Designing a small binder for a ubiquitin-like domain

This site mixes nonpolar side chains, which favor burial, with charged groups and exposed loop backbone, which need hydrogen-bond partners once water is displaced. A binder has to accommodate both. The target is a ubiquitin-like domain-containing protein from Oscillospiraceae, and the starting design is a 94-residue minibinder. Every structure and outcome here comes from prediction, with nothing measured.

Target sequence: MVISMKKISVAVTVPALGNIYDFIVPDSLSVAHVQQLMARILCSEYGVQQGAEELSLFDKADGTVLRQECSFRQLGITDGAQLVLM

Starting binder: NVKVEIKIEIWESPKGDKVALIVIRIIVVTDDEEIKKKIKEFLEKKAEELQKILKEEGFEIKAAKIIPLPMKRDGKPIFNPGLYIMAVKEKEKN

In the starting model, four binder strands face the target. The first reaches target K60, the third runs along the target's G47 to S56 stretch, and the second and fourth meet target P15, A16 and M86. All swaps are in the binder, and each variant is compared with the parent, the best design up to that point.

What do A64V and K72I do together on the third strand? The variant ranks higher and becomes the parent. Position 64 has no lasting target contact with either residue. Binder I72 keeps the lysine's backbone hydrogen bond to target G47 and its packing on Q49, while binder K65 gains a bond to the backbone of target E54. Valine and isoleucine both suit strands, which may help, but neither swap can be credited alone.

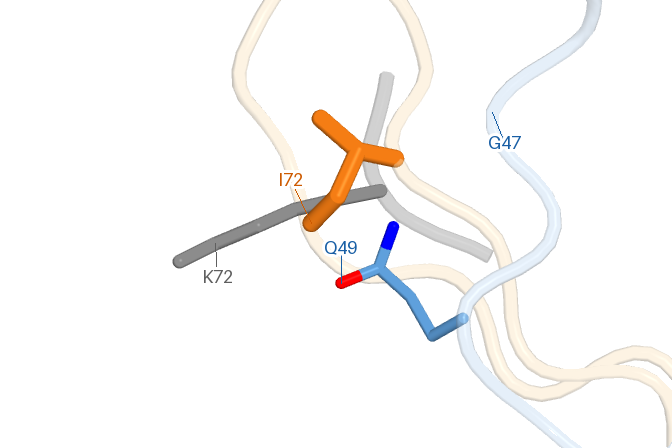
K72I beside target G47 and Q49, with the old side chain gray, the new one orange and target residues blue. Only one of the repeated predictions is pictured each time, with dashes for its possible hydrogen bonds; only those that persist from model to model count as bonds in the text.

How does the design respond to R25E, K65R and V88Y, on the second, third and fourth strands? It is predicted to bind far more weakly. Binder R25 donates a hydrogen bond to the backbone of target A16, which glutamate cannot do, and E25 only grazes that loop. Binder R65 keeps the bonds to the target's E54 and M86 backbone but loses lysine's bond to S56 and packing on M86. New packing by binder Y88 on target D62 evidently does not compensate.

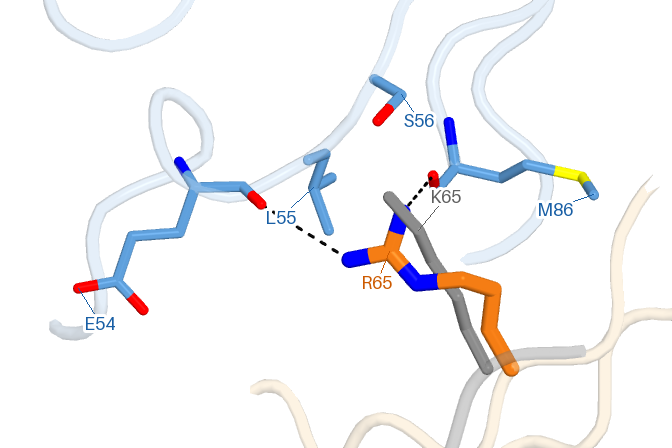
K65R with target E54, L55, S56 and M86.

What about K62N with P70L, both on the third strand? The calculation favors the pair, and both swaps are carried forward. Binder N62 bonds to the backbone of target G63, which lysine hardly reaches. Binder L70 keeps proline's backbone bond to target Q49 and adds one to Q50. Unlike proline, leucine has a backbone NH to donate, a plausible advantage against an exposed loop, though the two swaps are not separated.

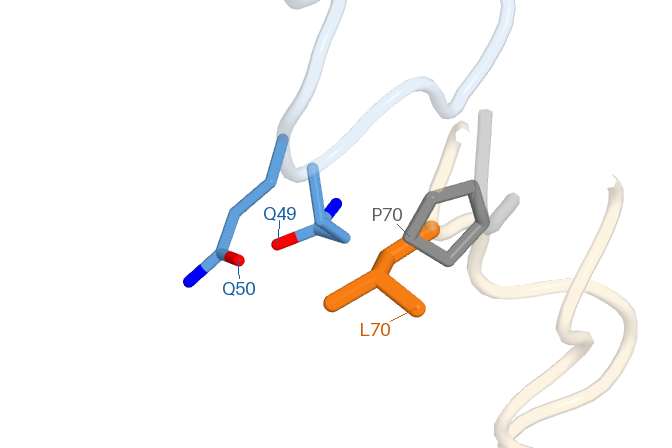
P70L with target Q49 and Q50.

What follows from W11F alone, on the first strand? It is predicted to weaken binding. Tryptophan both rests against target K60 and bonds to its backbone. Phenylalanine packs on target K60 and A61 but has no ring NH to make that bond. The variant ranks lower even with a salt bridge gained between binder E9 and target K60, suggesting that the tryptophan's hydrogen bond matters.

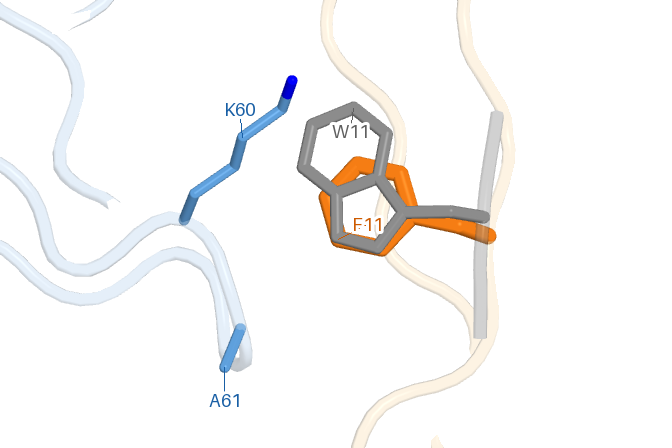
W11F with target K60 and A61.

Where do L21M and R25T, both on the second strand, leave the design? Its rank is about the same, so the parent stays. Binder M21 adds target V84 to leucine's contact with M86. The short T25 gives up arginine's bond and packing with target A16, and the salt bridge from binder E9 to target K60 appears again. Gains and losses could be cancelling, or each could be small.

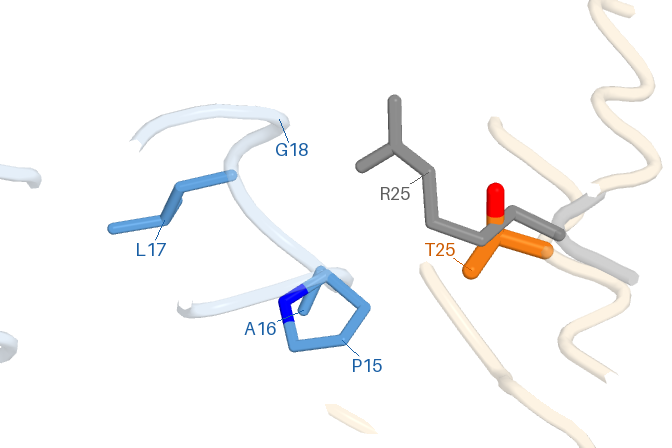
R25T with target P15, A16, L17 and G18.

And L21M by itself? Predicted binding is essentially unchanged, and the swap is not kept. Methionine again touches both target V84 and M86, so this broader contact brings no evident benefit. By inference, R25T costs little in the previous variant, and arginine's bond is not essential.

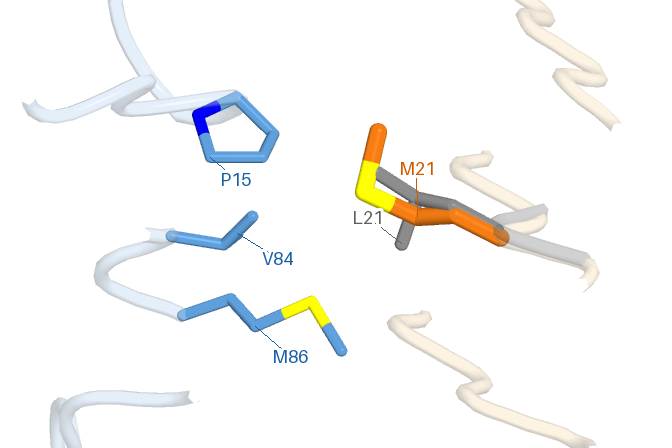
L21M with target P15, V84 and M86.

What comes of P68S and I72Y on the third strand, with Y84F on the fourth? The variant is level with the parent by the score and is set aside. Binder position 68 goes from marginal contact to nothing steady, and Y72 stays against target Q49 but loses the backbone bond to G47. Binder F84 covers target P15, A16 and M86 just as tyrosine does, suggesting that the hydroxyl is dispensable.

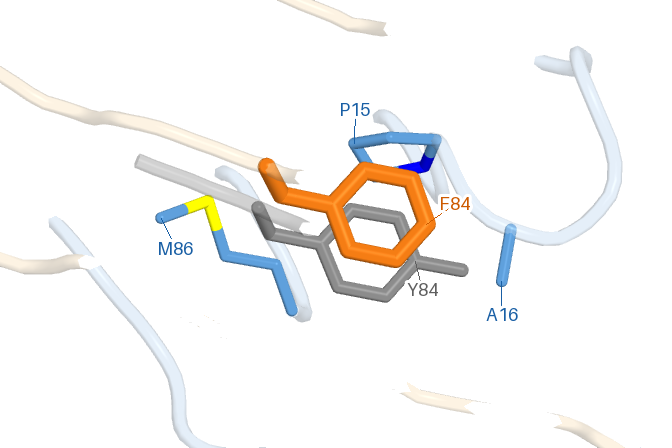
Y84F with target P15, A16 and M86.

What happens with I85D, on the fourth strand? It is strongly disfavored by the calculation, which finds no reliable bound arrangement. The isoleucine only brushes target M86, so lost contact explains little. Side chains alternate sides along a strand, and binder Y84 and M86 both face the target, so I85 probably points into the binder's core. A charge buried there could disrupt the fold.

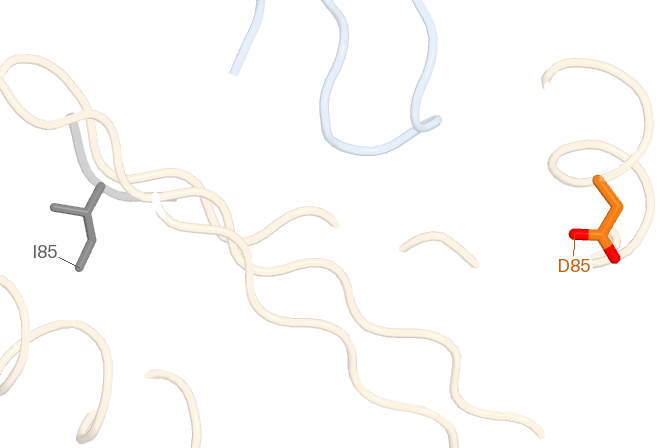
I85D, with the variant laid onto the parent's pose and no target residue near enough to draw.

How do L70N and Y84A fare, on the third and fourth strands? Together they rank far lower. Binder N70 keeps the backbone bond to target Q49 but loses the one to Q50, so having a backbone NH does not guarantee that bond. Binder A84 still touches target P15 and M86 but misses A16, and binder K65 loses its bond to target S56. Removing the ring plausibly leaves a gap, though either swap could be responsible.

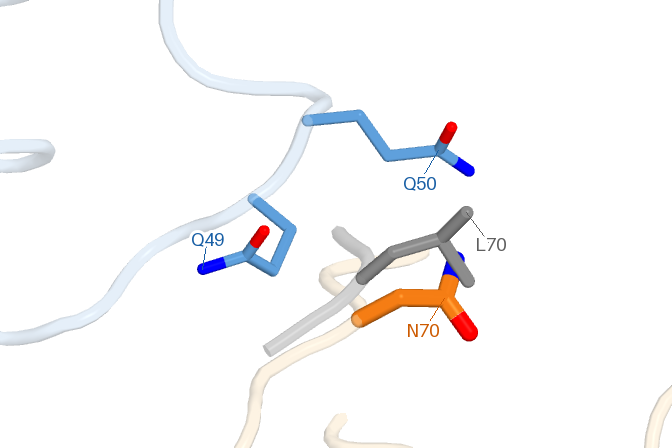
L70N with target Q49 and Q50.

What is the effect of K45E and E48K in the binder's helix, along with I72K? They are predicted to strengthen binding, and all three enter the parent. Neither helix position has a steady target contact before or after. The restored K72 bonds to target G47 and packs on Q49 just as isoleucine does. These contacts do not explain the gain, although rearranged charges might affect the binder's own stability.

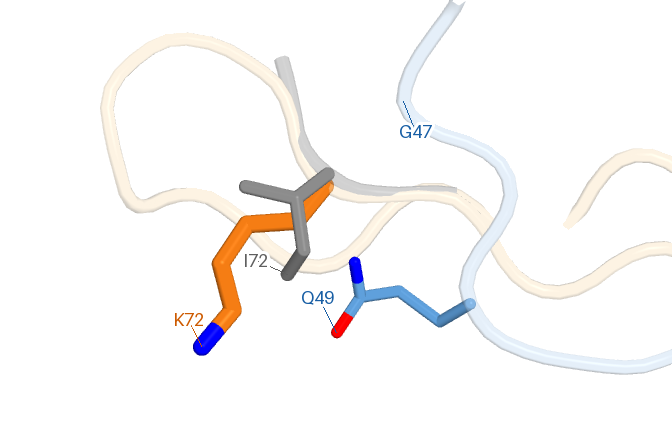
I72K with target G47 and Q49.

How about Q51S, in the same helix? The score hardly moves, and the parent stands. Neither glutamine nor serine holds a contact with the target, consistent with a tolerant position outside the interface.

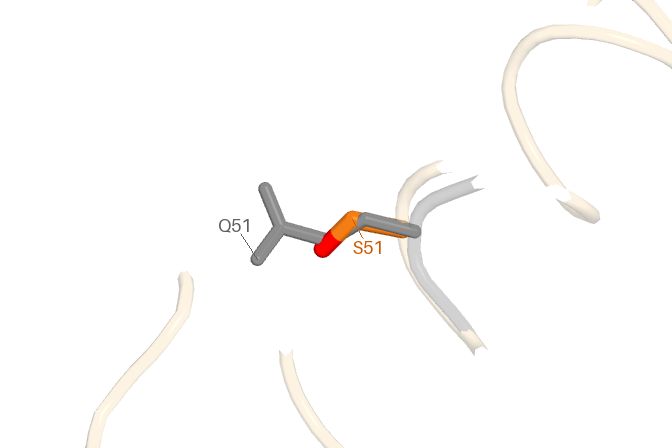
Q51S, with no target residue near enough to draw.

What do W11Y, V19Y and M71S bring to the first three strands? This variant is far inferior by the score. Binder Y11 packs on target K60 without tryptophan's hydrogen bond. Binder Y19 now makes a bond to that backbone and spreads from target D62 onto A61 and G63. Meanwhile, the small, polar S71 gives up methionine's packing on target L17, G47 and V48, and binder L69 also loses target V48. Uncovering that nonpolar patch may outweigh the new contacts.

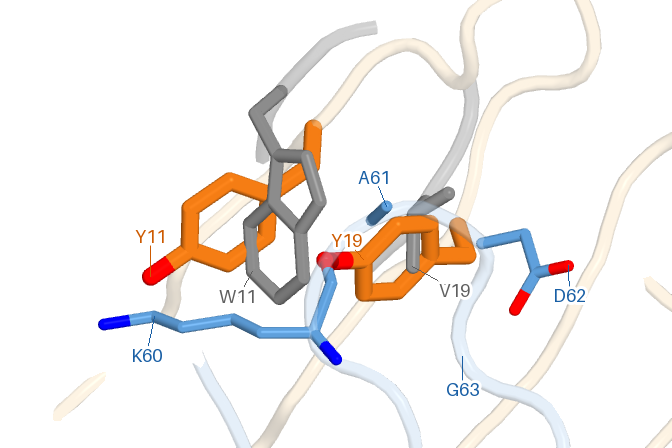
V19Y and W11Y with target K60, A61, D62 and G63.

What does P81A do on the fourth strand? The variant is predicted to bind more tightly and becomes the parent. Neither residue makes steady contact with the target, and binder L69 and M71 actually lose their packing on target A16 and L17, respectively. The contacts offer no explanation, but replacing proline may let the strand adopt a more comfortable shape.

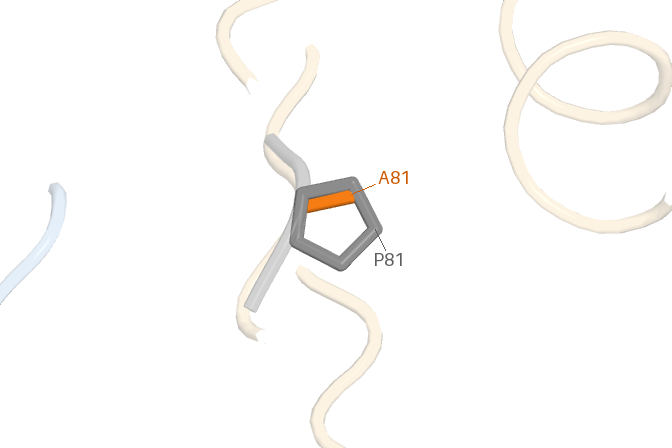
P81A, with no target residue near enough to draw.

How does L21Y on the second strand combine with K65R and L69I on the third? The calculation disfavors the combination. Binder Y21 trades target M86 for V84, while I69 keeps leucine's packing on target V48 and G51. Binder R65 again loses the bond to target S56 and the packing on M86. That repeated loss suggests lysine fits better, although arginine is never tested alone.

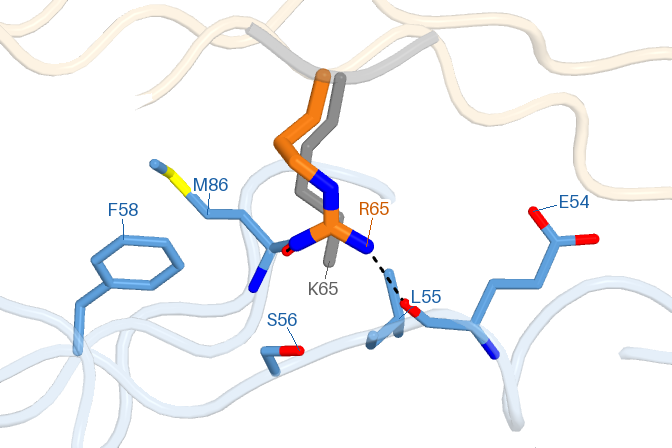
K65R with target E54, L55, S56, F58 and M86.

What results from W11D and E12W on the first strand, with N80M on the fourth? Predicted binding is much weaker. Binder D11 loses both of tryptophan's interactions with target K60, despite having the opposite charge to that lysine. Binder W12 finds no lasting contact, where glutamate only skims target A61. Binder M80 packs on target A16 but cannot replace asparagine's bond to its backbone. Both lost hydrogen bonds may contribute.

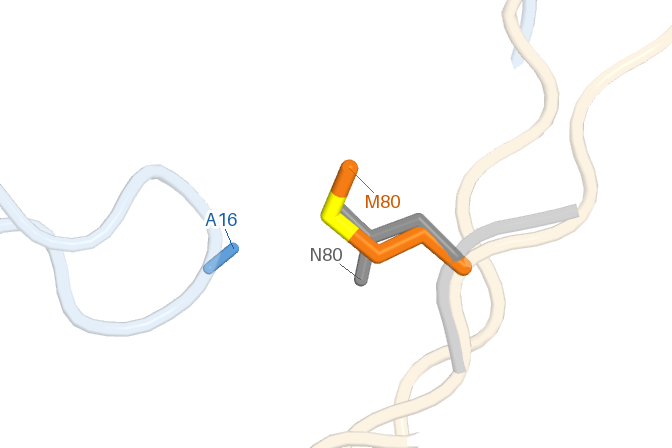
N80M with target A16.

And E5F on the first strand, paired with Y84K? The pair ranks lower. Binder E5 is only marginally in touch with target P15, and F5 has no steady contact. Binder K84 reaches target P15 and M86 but, like alanine, misses A16, and binder K65 loses its bond to the backbone of target E54. A charged, flexible chain probably covers this nonpolar surface less well than a ring, though E5F may share the cost.

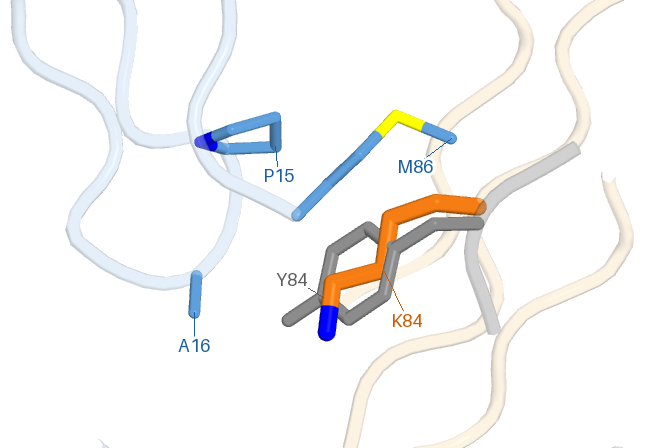
Y84K with target P15, A16 and M86.

The best design overall is the parent that emerges from P81A. It differs from the start by K45E, E48K, K62N, A64V, P70L and P81A, with position 72 back to lysine. It ranks far higher than the start, and its interface is predicted with confidence.

Final binder: NVKVEIKIEIWESPKGDKVALIVIRIIVVTDDEEIKKKIKEFLEEKAKELQKILKEEGFEINAVKIIPLLMKRDGKPIFNAGLYIMAVKEKEKN

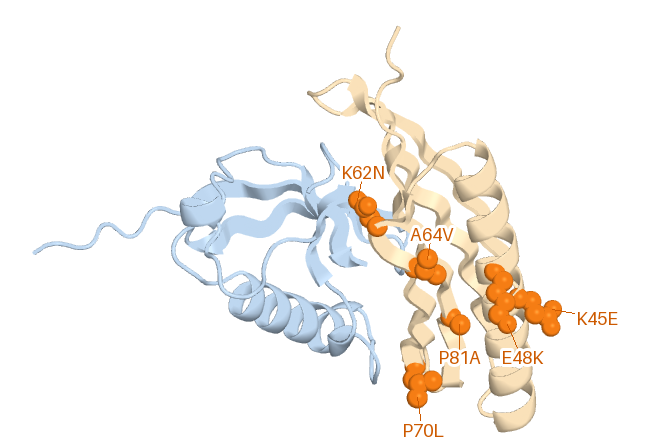
The final complex, with the target pale blue, the binder pale orange and side chains that differ from the start as orange spheres.

The predictions favor nonpolar cover combined with hydrogen bonds to the target's backbone. For cover, they favor an aromatic ring at binder 84 over target P15, A16 and M86, leucine or methionine at binder 21, and L69 and M71 against target V48. Binder M86 also packs on target F58, V84 and M86, though it is never varied. For hydrogen bonds, they favor binder W11 at target K60, binder K65 at target E54, S56 and M86, and binder N62 and N80 at target G63 and A16. The backbone of binder L70 and K72 pairs with the target's G47 to Q50 loop.

The predictions disfavor phenylalanine at binder 11 and aspartate at the probably buried 85, and they prefer alanine to proline at 81. With less certainty, because these swaps come in groups, they argue against glutamate at binder 25, arginine at 65, serine at 71, and a small or charged residue at 84.